The target is a DUF190 domain-containing protein from Actinomycetes, possibly a single domain of it: MTHHPASALRVMILLSENDTWHHKPLYSEVVHRARAAGLAGASVFRGIEGFGASALVHTSRILSLSEDLPIVVVIVDSESKVRAFLPELDEILSDAVVLVDPVEFIRYQTEPHR

The starting design is a 76-residue minibinder: GLSVEVQVAGYVSEKDKEKIAEKGLAFLKTGDFTRRATRKLAIDLFKKFGLKEVNIFGIDHPDGSQTLLLILMANN

Here is the predicted structure of the unmutated complex.
Amino acid sequence: MTHHPASALRVMILLSENDTWHHKPLYSEVVHRARAAGLAGASVFRGIEGFGASALVHTSRILSLSEDLPIVVVIVDSESKVRAFLPELDEILSDAVVLVDPVEFIRYQTEPHR
Amino acid sequence: GLSVEVQVAGYVSEKDKEKIAEKGLAFLKTGDFTRRATRKLAIDLFKKFGLKEVNIFGIDHPDGSQTLLLILMANN
């Protein structure tokens, strides 16, 4: 941890708000696993719009824009922790998009003493 | 300030990413974030750039600045 401040990654996990894992929201399961893996944190954002190929599927044209908003779970941590965590996403993410970008990770900590 | 972040799964040229960001910034400047307005942006980006999927997130920062996060899936 203390030796890799410049080797951080931001992970963006794109989900739908109605995706589930064992009858609970999939985004909640992602956060749970991130916490259990000791990651610094996970933030969940709900999108204000999604539009995609499901509205253009040739065999069945279904309007799905209003009921199934996108969710993005954002995780920022050291590269080593992220890389160790990603295999757990494979177990619960079958069709999700995961975007990984390098970032500079700076943590400001208030010590008990000065 | 106003900013746009463009993230792509697949390939979109740097020139097209710039055009996408320009459209996102113009959208932010309108101040109209209703579902109707955001849907119009999503469809425009989808059609104009031949995307497979468009996802739009609005982020308000404590200092009053705003970021429009676009997560796009390319067809290639």
């Amino acid at each position: 941890m203390t030796h890799h401040p410049a080797s951080a990654l931001r992970v963006m996990i794109l989900l739908s708000e109605n995706d589930t894992w064992h009858h609970k929201p999939l985004y909640s399961e992602v956060v749970h696993r991130a916490r259990a893996a000791g990651l610094a944190g996970a933030s969940v954002f709900r999108g204000i719009e999604g539009f995609g190929a499901s509205a253009l599927v040739h065999t069945s044209r279904i309007l799905s824009l209003s009921e199934d908003l996108p969710i993005v779970v954002v995780i920022v941590d050291s590269e080593s922790k992220v890389r160790a965590f990603l295999p757990e996403l494979d177990e619960i993410l079958s069709d999700a998009v995961v975007l990984v970008d390098p970032v500079e990770f700076i943590r400001y900590q208030t010590e008990p003493h000065r | 300030g106003l900013s746009v972040e463009v993230q792509v799964a697949g390939y979109v040229s740097e020139k097209d990413k710039e055009k996408i960001a320009e459209k996102g910034l113009a959208f932010l400047k309108t101040g109209d974030f209703t579902r109707r307005a955001t849907r119009k942006l999503a469809i425009d980006l989808f059609k104009k750039f031949g995307l497979k999927e468009v996802n739009i997130f609005g982020i308000d920062h404590p200092d009053g600045s705003q970021t429009l996060l676009l997560i796009l899936m390319a067809n290639n």

The site is made mostly of target strands. The binder's strand 2 runs along target residues I48 to A53, held by backbone hydrogen bonds, and its helix 2 lies against target I48, E49 and F51. Side chains from binder strands 2 and 3 cover a hydrophobic patch that includes target M12, L14, F45, V72 and V97, with the target's charged R10 nearby.

All structures and binding effects here come from computation, not from measurement. Each variant is made from the best design so far, called the reference, and compared with it.

## Variant 1: R35F

R35F puts an aromatic ring on binder helix 2, replacing an arginine that only grazes target E49. Put simply, the edit is predicted to make the binder stick far less tightly. No reliable pose emerges for the variant. The arginine's positive charge near E49 may matter more than its light contact suggests.

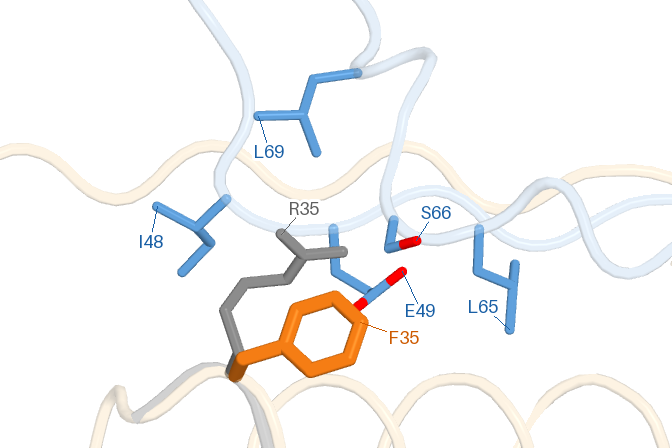
R35F laid onto the reference pose, with the old side chain in gray, the new one in orange, and target I48, E49, L65, S66 and L69 in blue. Throughout, dashed lines are the polar contacts of just the one model drawn; some don't hold up in repeat predictions, and the text doesn't count them.

## Variant 2: R39Y and I43F

Both edits sit on binder helix 2, where R39 forms a salt bridge with target E49 and I43 rests against target F51. Their computed effect is unfavorable for binding, and the binder's placement becomes uncertain. Losing the salt bridge or crowding F51 could be responsible, but the two edits are not tested separately.

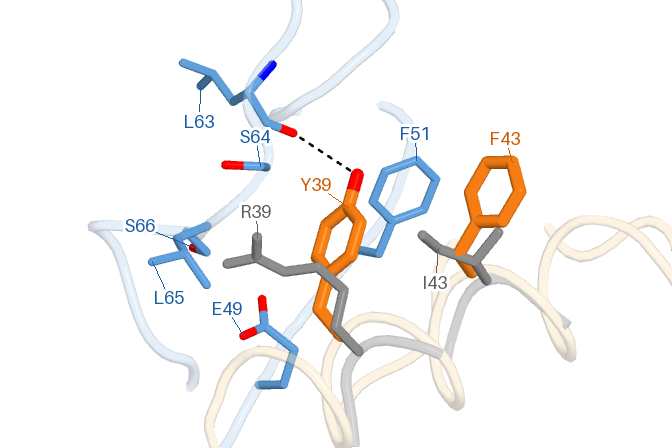
R39Y and I43F, with target E49, F51 and L63 to S66.

## Variant 3: R35Y

R35Y trades the helix 2 arginine at the fringe of target E49 for a ring bearing a hydroxyl. This variant is expected to bind less avidly than the reference. Its contacts cannot be assigned with confidence. Tyrosine can form hydrogen bonds, but that probably does not make up for the missing charge.

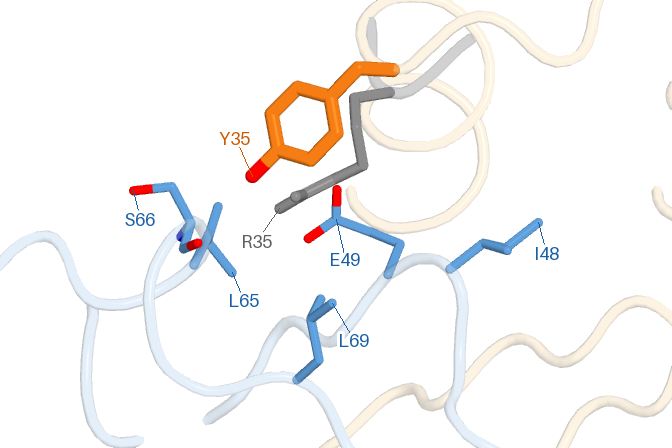
R35Y overlaid on the reference pose, with target I48, E49, L65, S66 and L69.

## Variant 4: E53V

On binder strand 2, E53V puts valine in place of a glutamate lying against target G52. The variant is modelled as a far worse binder than the reference, with no dependable pose. Valine generally suits strands and the glutamate has no salt bridge to the target, so the contacts leave this loss unexplained.

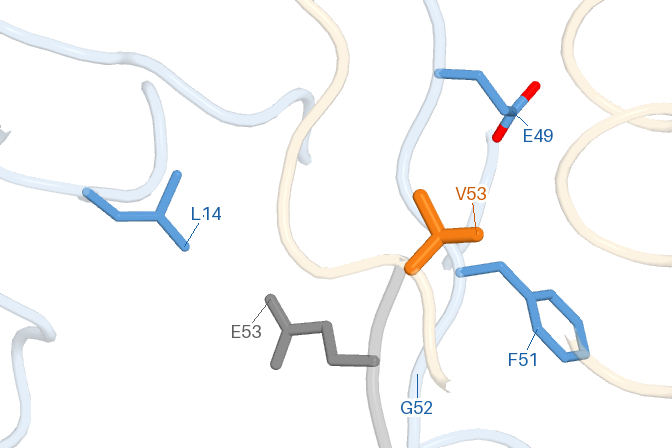
E53V overlaid on the reference pose, with target L14, E49, F51 and G52.

## Variant 5: N55M

N55M lengthens a strand 2 side chain that nestles against target L14 and P70. In short, the binder is predicted to hold on far less tightly. No clear binding arrangement is found. Methionine matches these nonpolar neighbors chemically, so the trouble may be its length or the loss of asparagine's polar amide.

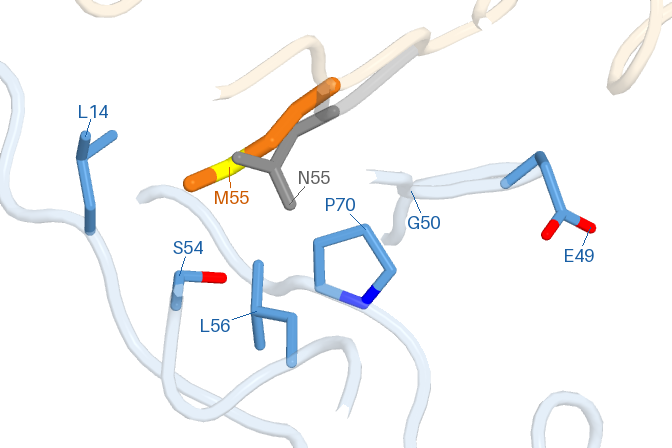
N55M, with target L14, E49, G50, S54, L56 and P70.

## Variant 6: R35W

R35W places the largest aromatic side chain on helix 2, where arginine brushes target E49. The computed effect is strongly unfavorable, and the pose is unresolved. Phenylalanine, tyrosine and tryptophan all lose ground here, suggesting that the position suits a flexible, positive side chain better than a rigid ring.

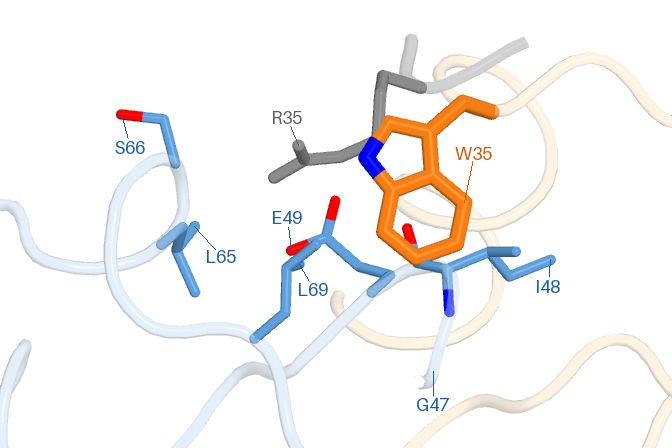
R35W overlaid on the reference pose, with target G47 to E49, L65, S66 and L69.

## Variant 7: I56H

I56H changes a strand 2 isoleucine that both presses against target I48 and E49 and shares backbone hydrogen bonds with them. The variant is expected to bind far less avidly than the reference. It cannot be placed reliably. A polar ring likely packs less well than the branched isoleucine and may unsettle the strand pairing.

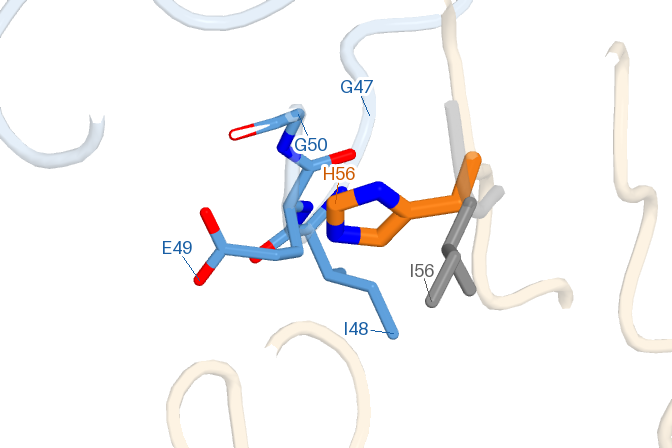
I56H overlaid on the reference pose, with target G47 to G50.

## Variant 8: A42F

A42F enlarges a helix 2 alanine that just reaches target E49 and F51. Against this target, the variant is predicted to be a far worse binder than the reference. There is no trustworthy pose to inspect. Alanine's light contact may reflect a narrow gap between helix and target, with too little room for a ring.

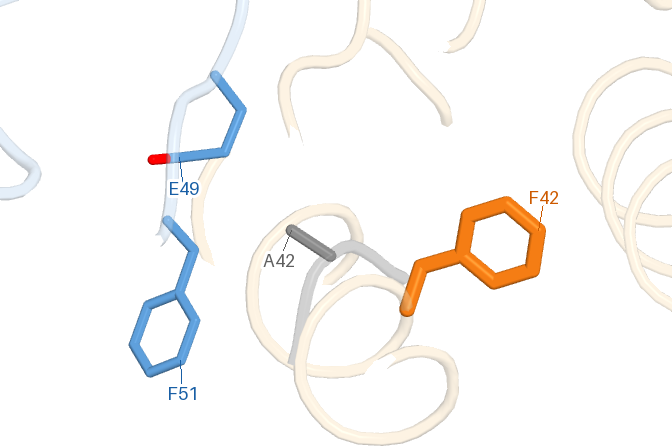
A42F overlaid on the reference pose, with target E49 and F51.

## Variant 9: Q7W

Q7W introduces tryptophan into a binder loop, where glutamine leans on target L99. Put simply, the edit is predicted to loosen binding greatly. The new contacts are uncertain. Although tryptophan offers more hydrophobic surface, it may be too bulky to fit between this loop and the target's strands.

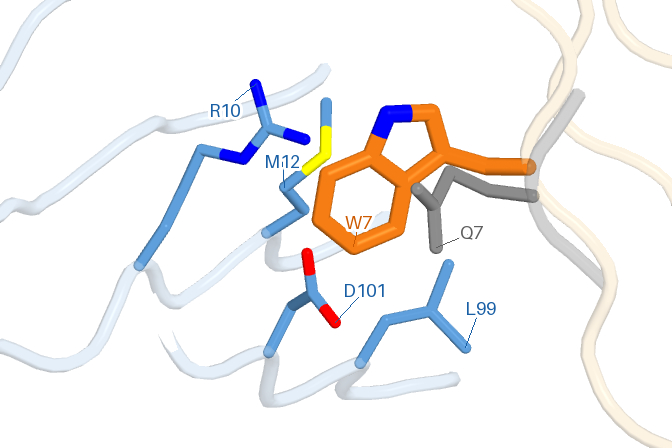
Q7W, with target R10, M12, L99 and D101.

## Variant 10: I71Y

I71Y alters the binder's strand 3, where isoleucine sits on target L14 and V72. The modelled effect on binding is strongly unfavorable, and no convincing pose results. Tyrosine probably overfills this part of the hydrophobic patch or buries its hydroxyl without a partner. The starting design remains the reference.

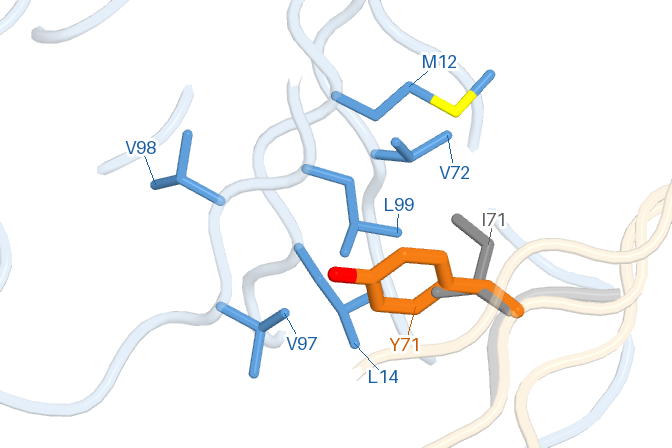
Binder I71Y overlaid on the reference pose, with target M12, L14, V72 and V97 to L99.

## Variant 11: Q7P

Q7P substitutes proline for the binder loop glutamine that touches target L99. The variant is expected to bind more avidly than the reference, and Q7P is carried forward.

The proline lies against target M12 instead of L99. Its compact, nonpolar ring plausibly fits where tryptophan is too large. Proline also restricts the backbone, which may help hold the loop in a shape suited to binding.

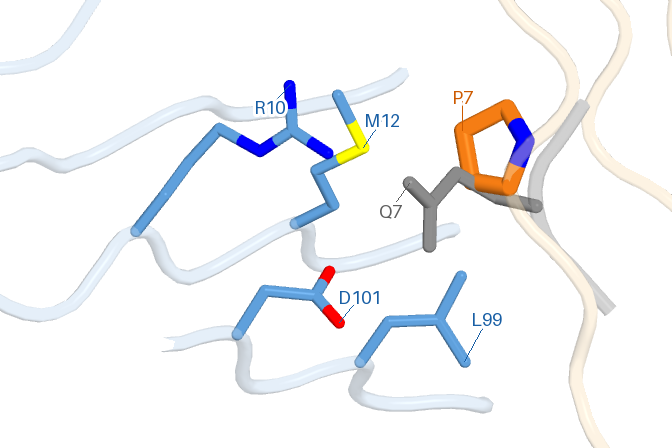
Q7P, with target R10, M12, L99 and D101.

## Variant 12: A9Y

A9Y adds a large ring at a binder loop position where alanine skims target V97 and L99. The variant is computed to be a worse binder than the Q7P reference.

Tyrosine does settle against V97 and L99, but binder I56 loses its packing with target I48 and E49. The added bulk may shift the binder, gaining a local contact at the expense of the paired strand.

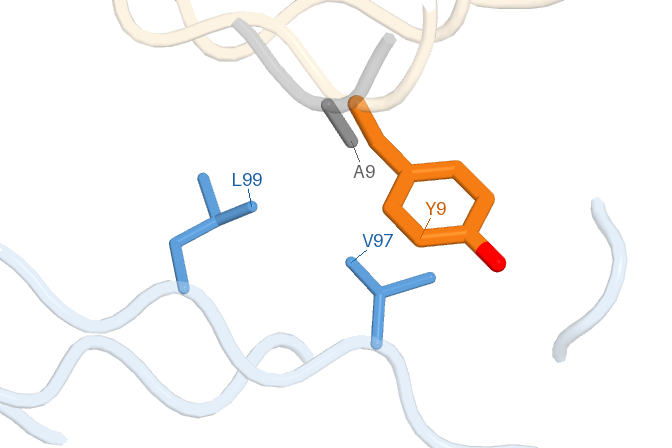
A9Y, with target V97 and L99.

## Variant 13: E5Q

On binder strand 1, E5Q swaps the glutamate that forms a salt bridge with target R10 for its neutral amide. In plain terms, the binder is predicted to stick less tightly. Glutamine still reaches R10, now through a hydrogen bond. Because the two side chains are nearly the same shape, the lost charge is the likely cause.

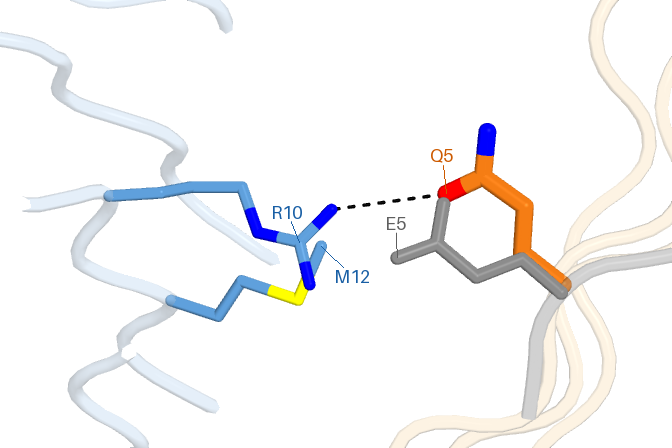
E5Q, with target R10 and M12.

## Variant 14: T38N

T38N replaces a helix 2 threonine that rests on target I48. The predicted effect is strongly unfavorable for binding, and the binder has no well-defined placement. Asparagine lacks threonine's methyl group and would present a polar amide to a hydrophobic side chain, probably a poor match.

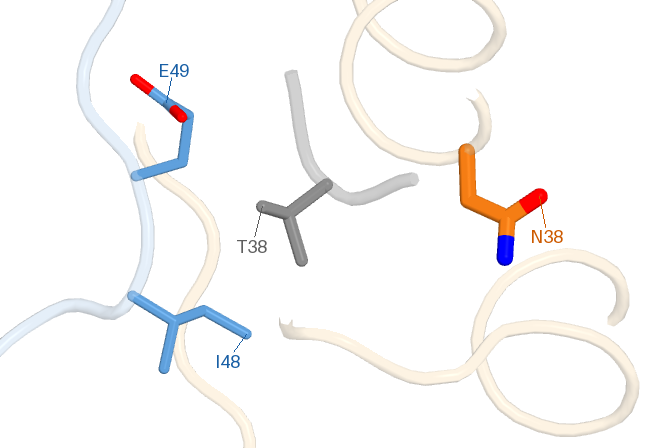
T38N overlaid on the reference pose, with target I48 and E49.

## Variant 15: T38A

T38A trims the same helix 2 threonine, next to target I48, down to a methyl group. The variant is expected to bind more avidly than the reference, so T38A joins Q7P in the new reference.

Alanine keeps the I48 contact, although binder I56 no longer packs against target E49. Together with the asparagine result, this suggests a preference for a small, nonpolar side chain. Alanine also favors helices more than threonine or asparagine does, which may contribute.

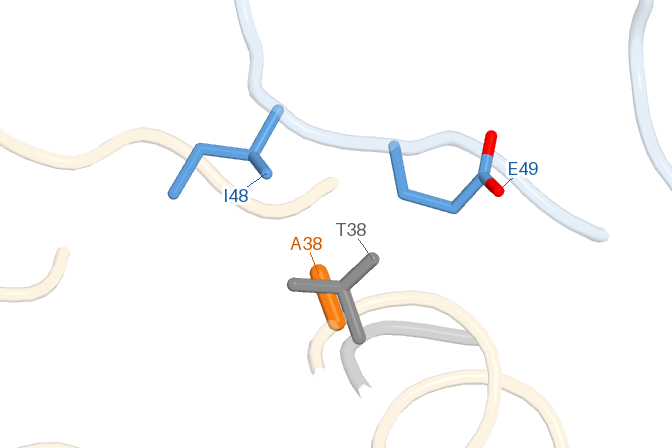
T38A, with target I48 and E49.

## Variant 16: F57M

F57M exchanges a ring for a flexible chain on binder strand 2, where phenylalanine is surrounded by target L14, F45, R46, G47, P70, I71 and V72. The variant is modelled as a far worse binder than the reference, and its pose is uncertain. Methionine is also hydrophobic, but it probably cannot fill this pocket the way a broad, rigid ring does.

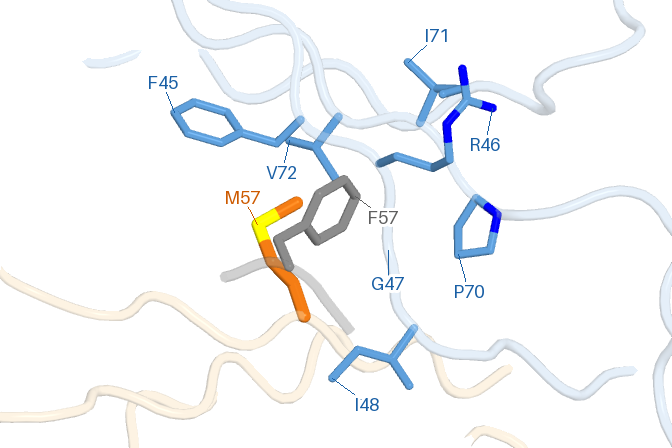
F57M, with target F45 to I48 and P70 to V72.

## Variant 17: F46I and G58V

F46I changes a helix 2 residue touching target F51, G52 and L63, while G58V adds a side chain to a strand 2 glycine that scarcely meets target I48. Together, the edits are predicted to make the binder stick more tightly, and both are carried forward.

Binder I46 contacts target F51, G52 and A53, and V58 sits against target I48. Elsewhere, binder F27 gains packing with target I48, A38 with target E49, and R39 with target F51. Valine may fill a gap and steady the strand, while the smaller isoleucine may let helix 2 settle closer. Neither edit is tested alone, so the credit belongs to the pair.

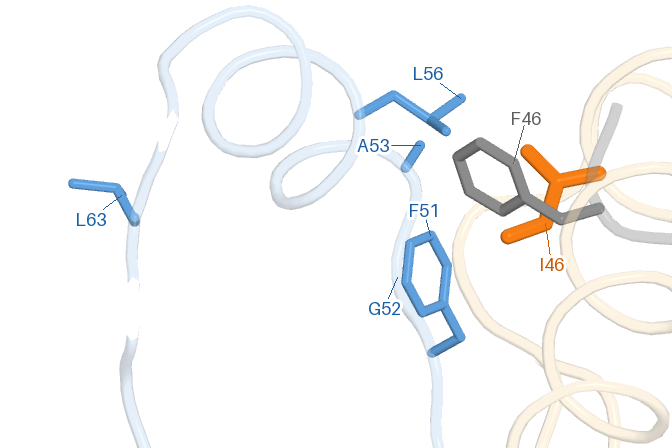
F46I, with target F51, G52, A53, L56 and L63.

## Variant 18: F27V

F27V shortens the binder helix 1 side chain that now reaches target I48. The computed effect is strongly unfavorable for binding, leaving no reliable pose. Valine is probably too short to reach I48, and removing the ring may also disturb the binder's own core.

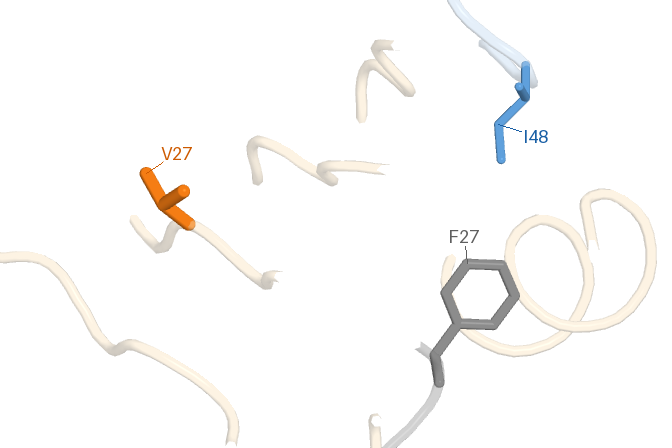
F27V overlaid on the reference pose, with target I48.

## The best design and what the target wants

Variant 17 is the best design overall. It carries Q7P, T38A, F46I and G58V, has a confidently modelled interface, and is predicted to bind far better than the start.

Its sequence is: GLSVEVPVAGYVSEKDKEKIAEKGLAFLKTGDFTRRAARKLAIDLIKKFGLKEVNIFVIDHPDGSQTLLLILMANN

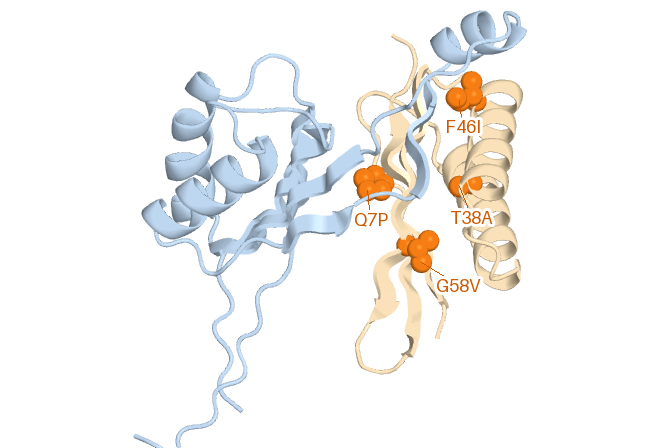
The final complex, with the target in pale blue, the binder in pale orange, and the side chains that differ from the start as orange spheres.

The predictions favor a binder strand paired with the target's I48 to A53 stretch, here through the backbones of binder K52, V54 and I56. Along this strand they favor isoleucine at 56 and phenylalanine at 57, with E53 and N55 retained. Beside it, the binder's aliphatic I71 suits target L14 and V72, and a compact proline at 7 suits target M12.

Target I48 is best served by nonpolar neighbors: a large ring at binder 27, a small alanine at 38, and branched side chains at 56 and 58. Target F51 is covered by binder R39, A42, I43 and I46, though I46 and V58 are supported only as a pair. The predictions also favor complementary charges, with binder E5 facing target R10, and binder R35 and R39 both forming salt bridges with target E49 in the final model.

The changes to avoid are neutralizing those charges, placing asparagine or histidine against target I48, and removing the rings of binder F27 or F57. New aromatic bulk also calls for caution: every variant that introduces it is predicted to bind worse, even where the original residue makes only light contact.